Nanobody designs against a sugar phosphate isomerase

The surface that the nanobody covered on its target, a sugar phosphate isomerase from Pseudomonadota, was a patchwork of helices, strands and loops, mixing nonpolar side chains with polar ones. Nothing was measured: all structures and outcomes here were computed predictions.

Target sequence: MHPRVCLHQVAFMAEPTAAFVAFCRDIEVGHCTLVTPKLGQPGELEAARSALAETGVKAGCINHPFAMRPDLERDSGDATAGLLQAIDMAADLGAPSIYLVTGGRGGLSWEAAAARFADLIAPCREAAQKKGVALLVENASALNVDIHIAHTLPDTTRLARVAGIGVCIDIQPCWMEAGLRENIAAAMPLTGLVQVSDYVLGDRTAPNRAVPGDGAVPLERIIGDILELGYGGLFDLELVGPRIEEEGARAASERAADYLSNLLTKLGA

Starting nanobody: QLQLVESGGGLVQAGGSMRLSCAASRNTFDMEMGWHRQAPGKQRELVAKISFTSTSYADSVKGRFTISRDNTKNTVYLQMNSLKVEDTAVYYCAAFDWLLGKDYWGQGTQVTVSS

Predicted starting complex, target first:
């Protein structure tokens, strides 16, 4: 198994985090992405810490929802407080980064929402820096405008610069962009995580992730470009949707990890 | 797939109390859970939400309603005190899975507050 393969917990949210970590060890995946709302459940953080120590699996990143109640416009400070707690959890688990879903814009323009996000995250930037935790923002599907404001890689890079944080590149929602290599190159100095999944042409469900190799995303070319542009971090498998559920989370994840491991080896990663 | 089933609705006198329950088919601590209501001829409105870090309430129910959860039973509650005739509605349990960007809804339970 290639050491840069990472597995996201998203398909395993119904199981204890310790069972997910043990599964990563069993399929020889050395890194995982964990989810803060689940870690906040009583006993989960302690069990996760113990499982990581016992298995030697490392927390490669933490996934955290920022301003969901109800959005960036109307947040009362709960998003800031929640992320400060997530930073403490990440530091406790030895995770080098947290990537965010921002929250929706409410009635604000994009520029006003971006400024609001920057204001709310400013105390968290300082706290994260002191604890050696990088904060990242991802690009996400435009179907999710109610929970996120960064939907293209250029807009995500712009938001990261406004907020003074890094980028998580999610290949699946951005693979079809015009000028994709240029967009990746512009994001690369800020990039702390790359996420990998596939898309089957004609799938109209949401979410609609496929196992790498099953769909139309030109992953060899895109990952090749990412490596050539100097990315040295993890490749995180974010597998979620009806296709993953139908195959089963464990079977789909093992097959996806094998594909990505072989591809990274082929590309000289 | 997540399923939500409400219970505890019925008829109550103004000034009375009632507790609604929402049973989930799996643990939902990782989700934002909420109660919405729809009165006859009106739009559905948010009543209360509960997440990992906080609760929030519509202004019309603050100080009278309390949302809570029991993760060992996969159940979310709405404690409704000092009920008013204006609280008469169908009450819906909702879950929002921010990882999927997906909403789940129960079938609703009727609450009728008589004067």
């Amino acid at each position: 198994m290639h050491p840069r393969v990472c597995l996201h917990q998203v398909a395993f949210m119904a199981e204890p985090t310790a069972a997910f970590v043990a599964f990563c060890r069993d399929i020889e995946v050395g890194h995982c992405t964990l989810v803060t709302p689940k870690l906040g459940q009583p006993g989960e953080l302690e069990a996760a810490r113990s499982a990581l120590a016992e298995t030697g699996v490392k927390a490669g990143c933490i996934n955290h929802p920022f301003a969901m109640r109800p959005d960036l416009e109307r947040d009362s400070g709960d998003a800031t407080a929640g992320l400060l707690q997530a930073i403490d959890m990440a530091a406790d688990l030895g995770a080098p980064s947290i990537y965010l879903v921002t929250g929706g814009r409410g009635g604000l323009s994009w520029e006003a929402a971006a400024a609001r996000f920057a204001d709310l995250i400013a105390p968290c930037r300082e706290a994260a820096q002191k604890k050696g935790v990088a904060l990242l923002v991802e690009n996400a599907s435009a179907l999710n405008v109610d929970i996120h404001i960064a939907h293209t890689l250029p807009d995500t890079t712009r938001l990261a610069r406004v907020a003074g944080i890094g980028v998580c590149i999610d290949i699946q929602p951005c693979w079809m962009e015009a000028g994709l290599r240029e967009n990746i190159a512009a994001a690369m100095p800020l990039t702390g995580l790359v996420q990998v999944s596939d898309y089957v042409l004609g799938d109209r469900t949401a979410p609609n992730r496929a196992v790498p190799g099953d769909g139309a995303v030109p992953l060899e070319r895109i990952i090749g470009d990412i490596l050539e542009l100097g990315y040295g971090g993890l490749f995180d498998l974010e597998l979620v949707g009806p296709r993953i559920e139908e195959e089963g989370a464990r079977a789909a994840s093992e097959r996806a990890a094998d594909y990505l491991s072989n591809l990274l080896t082929k590309l000289g990663a | 797939q997540l399923q939500l089933v409400e219970s505890g609705g019925g008829l109550v006198q103004a000034g009375g109390s009632m507790r609604l329950s929402c049973a989930a088919s799996r643990n939902t601590f990782d989700m934002e859970m909420g109660w919405h209501r729809q009165a006859p001829g009106k739009q559905r409105e948010l009543v209360a939400k509960i997440s990992f870090t906080s609760t929030s309430y519509a202004d019309s129910v603050k100080g009278r309603f309390t949302i809570s959860r029991d993760n060992t039973k996969n159940t979310v509650y709405l404690q409704m005190n000092s009920l008013k005739v204006e609280d008469t509605a169908v009450y819906y349990c909702a879950a929002f899975d921010w990882l999927l960007g997906k909403d789940y809804w129960g079938q609703g339970t009727q609450v009728t507050v008589s004067s």

Numbering ran sequentially along each chain, without an antibody scheme. In the starting model, W98 in the binder's CDR3 lay against target V35, P37, N63, H64, P65 and V101. Its loop neighbours added nonpolar contacts: F96 with target I147, L99 with target V10 and M13, and L100 with target P207. CDR1 and CDR2 supplied the rest of the interface.

The first candidate introduced S56N into CDR2, which was predicted to lower binding. Binder S56 had made no steady contact with the target, yet with the larger asparagine the nanobody could not be placed with confidence. The contacts did not explain the loss, and the starting design remained the running best.

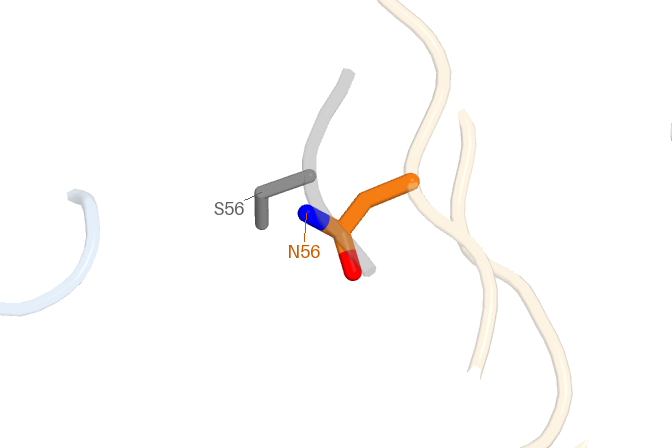
The binder's S56N swap, with the old side chain gray and the new one orange; target residues, blue in other close-ups, were too distant to draw. Throughout, dashed lines are the polar contacts of just the one model drawn; the text follows the consensus of the predictions, so the two can differ.

The G101R variant, in CDR3, was set against the running best, and its predicted binding was far inferior. Binder G101 had only grazed target I147, and the arginine version had no reliable pose. Glycine takes little room and permits unusual backbone angles, so a long, charged replacement may have crowded the target or distorted the loop.

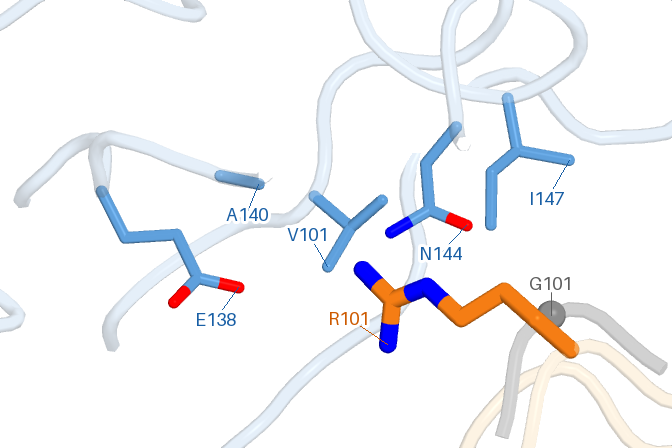
Binder G101R with target V101, E138, A140, N144 and I147.

The L99F mutant, also in CDR3, was expected to bind far less avidly than the running best. The leucine had rested on target V10 and M13, whereas phenylalanine left the complex uncertain. Both are hydrophobic, which suggested that the ring's size or shape was the trouble.

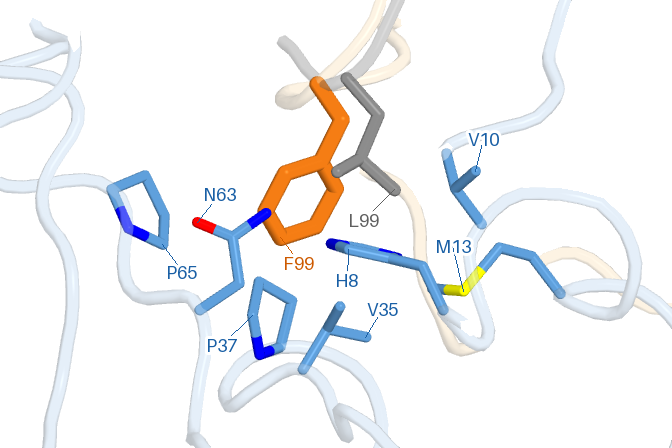
Binder L99F among target residues including H8, V10, M13 and V35.

On the next prediction, F29R in CDR1 would make binding much weaker. Binder F29 had lain against target Q41. Arginine can hydrogen bond to glutamine, but no dependable arrangement emerged, perhaps because this spot suited a flat, nonpolar face.

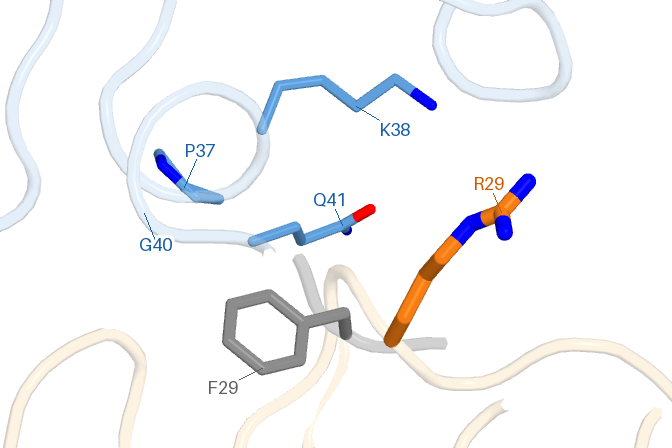
Binder F29R beside target P37, K38, G40 and Q41.

Introduced into the running best, L100F in CDR3 produced a large loss in computed binding. The leucine had leaned on target P207, and the variant could not be positioned reliably. Aromatic rings often pack well against proline, but this one may have been too broad and rigid for the space.

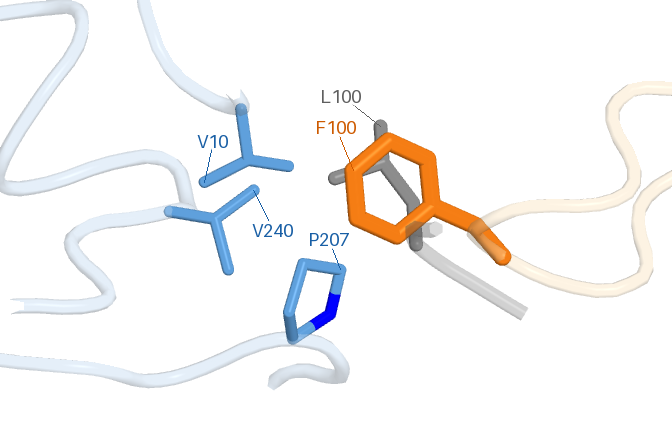
Binder L100F with target V10, P207 and V240.

Upon the CDR3 swap W98L, the complex was predicted to form less readily. The tryptophan had spanned target V35, P37, N63, H64, P65 and V101, and without it the binding mode was unclear. Leucine probably could not cover the same area.

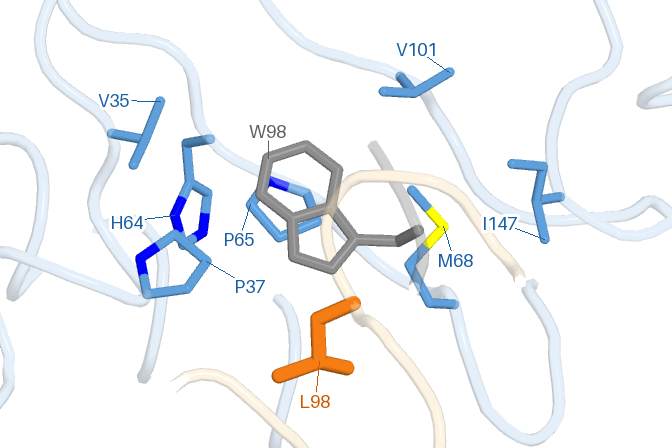
Binder W98L among target residues including V35, P37, H64, P65 and V101.

Introducing L99W into CDR3 sharply lowered modelled binding. No trustworthy interface replaced the leucine's contacts with target V10 and M13. As with phenylalanine, a bulky ring seemed a poor match for a site that had held a branched aliphatic chain.

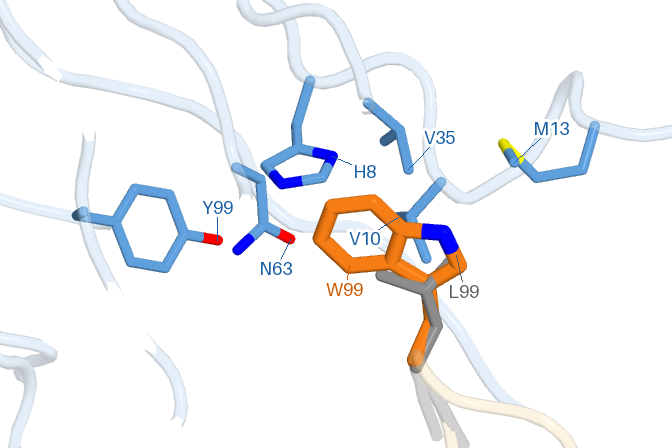
Binder L99W laid onto the earlier design's pose, near target H8, V10, M13 and V35.

Compared with the running best, the CDR2 variant T53D was far inferior in predicted binding. Binder T53 had just brushed target G82 and Q85, and with aspartate no convincing complex appeared. Such light contacts did little to explain the result, though partly burying a negative charge may have been costly.

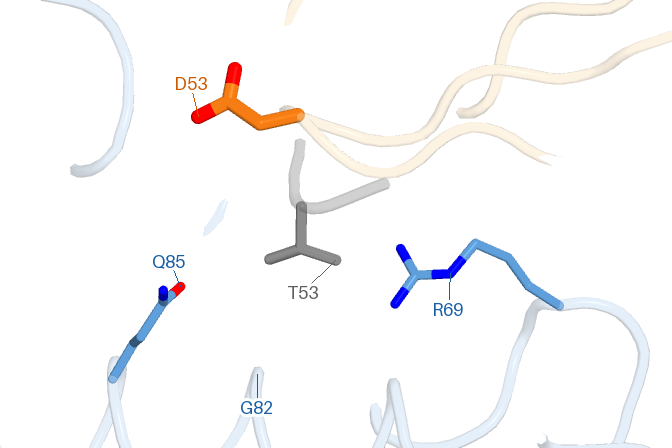
Binder T53D laid onto the earlier design's pose, near target R69, G82 and Q85.

The CDR1 mutant F29T was expected to bind much less avidly than the running best. The ring that had met target Q41 was gone, and the nanobody's placement became doubtful. With both a short polar residue and a long charged one faring badly here, a sizeable nonpolar surface appeared to matter.

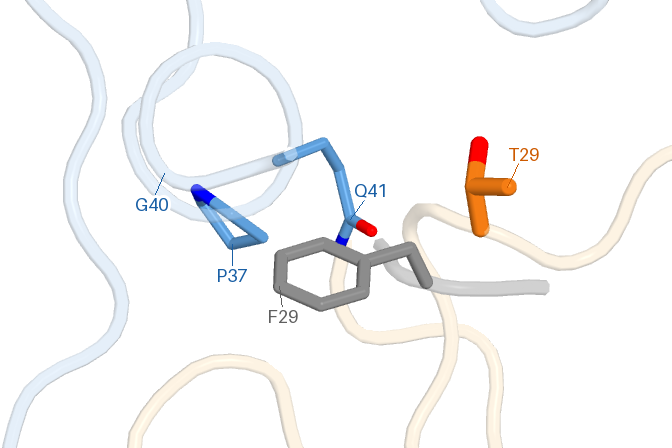
Binder F29T beside target P37, G40 and Q41.

According to the prediction, S54Y in CDR2 would make binding far weaker. The serine had formed a hydrogen bond with target D78, while the tyrosine candidate had no settled position. Tyrosine also carries a hydroxyl, but on a large ring that probably held it too far out to preserve that bond.

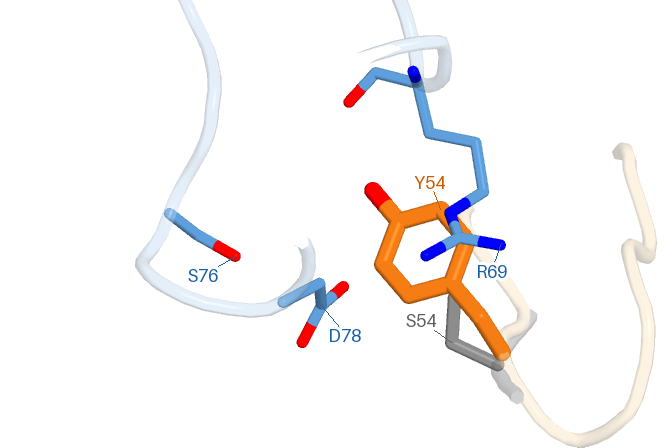
Binder S54Y laid onto the earlier design's pose, near target R69, S76 and D78.

Placed in the running best, F52W in CDR2 produced a large gain in predicted binding. The phenylalanine had covered target P37 and G40; tryptophan kept both and also reached target T36, H64 and M89. Elsewhere, binder F29 picked up target P42, and binder W98 picked up target M68. The larger indole likely filled space that the phenyl ring had left open, helping the neighbouring loops settle. This candidate became the running best, and W52 was carried forward.

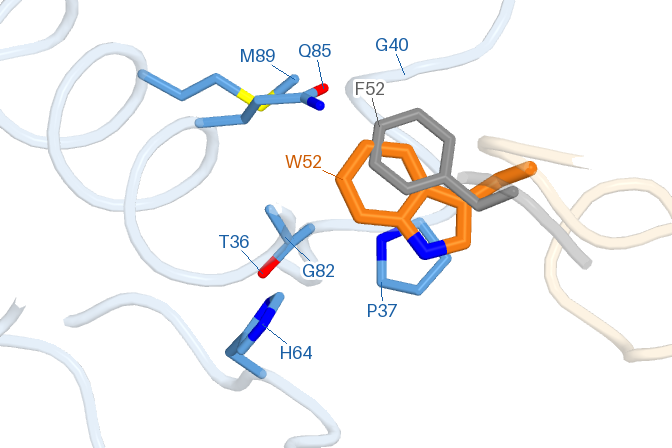
Binder F52W among target residues including T36, P37, G40, H64 and M89.

Upon adding D30I in CDR1, the modelled complex formed far less readily. In the running best, binder D30 had touched target M13 and K38, but isoleucine left the interface undefined. Although a nonpolar residue might have suited the methionine, the acidic group was perhaps a better neighbour for the positively charged lysine.

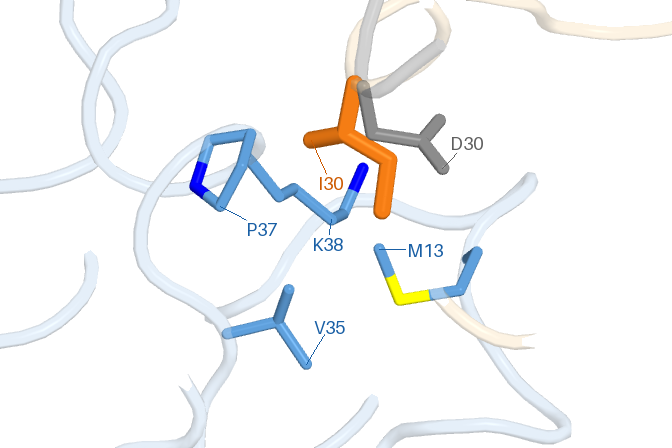
Binder D30I laid onto the earlier design's pose, near target M13, V35, P37 and K38.

Introducing L99R into CDR3 greatly lowered computed binding. By now the leucine sat against target V10, M13 and V35, and the arginine candidate could not be confidently located on the target. A long, charged chain was presumably hard to accommodate among those nonpolar residues.

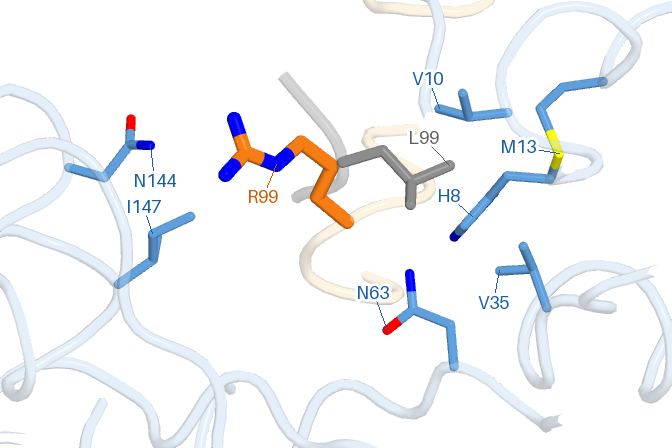
Binder L99R among target residues including H8, V10, M13 and V35.

The L99S variant was weighed against the running best, and its predicted binding was much poorer. The leucine's packing with target V10, M13 and V35 gave way to an uncertain complex. Serine was probably too small and polar to fill the site, which, together with the other swaps here, pointed to a need for both leucine's shape and its hydrophobicity.

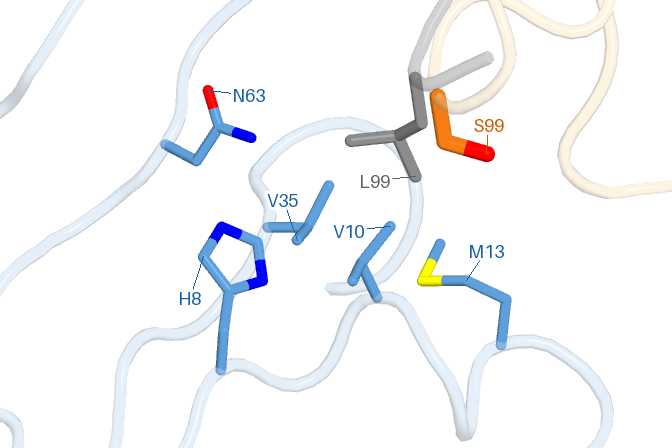
Binder L99S with target H8, V10, M13, V35 and N63.

The CDR3 mutant L100K was expected to bind more avidly than the running best. The leucine had rested against target P207 and V240; lysine retained both contacts and added a salt bridge with target E245. Its slim, flexible hydrocarbon chain apparently fitted where phenylalanine's ring had not, while carrying a positive charge to the glutamate. The swap was kept.

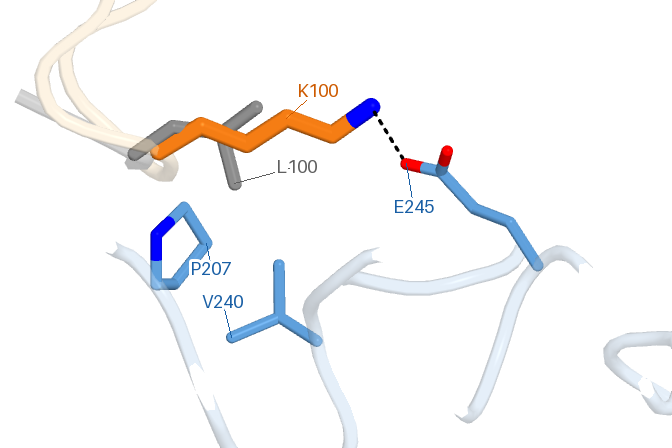
Binder L100K with target P207, V240 and E245.

The best design overall combined F52W and L100K. It was predicted to bind far better than the starting nanobody, and its interface was modelled with confidence.

Final nanobody: QLQLVESGGGLVQAGGSMRLSCAASRNTFDMEMGWHRQAPGKQRELVAKISWTSTSYADSVKGRFTISRDNTKNTVYLQMNSLKVEDTAVYYCAAFDWLKGKDYWGQGTQVTVSS

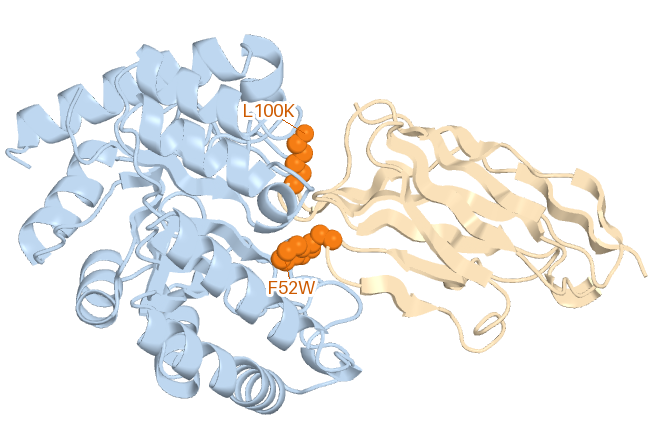
The whole final complex, with the target pale blue, the binder pale orange and the side chains from F52W and L100K as orange spheres.

The predictions favored a nonpolar core with closely matched shapes. This meant tryptophan at binder position 52 against target T36, P37, G40, H64 and M89, another at 98 across the patch around target V35 and P65, leucine at 99 against target V10, M13 and V35, and phenylalanine at 29 beside target Q41. At position 100 they favored lysine, which could both pack and pair with target E245. The final model also showed binder K49, F96 and D103 meeting target R69, and binder N27 hydrogen bonding to target Q41, though no swap tested these.

The changes to avoid, on these predictions, were aromatic, charged or small polar residues at binder position 99, phenylalanine at 100, and the loss of the rings at 29 and 98. Binder D30, T53, S54, S56 and G101 each fared better than the single replacement tried, so even positions with little or no target contact were not free to change.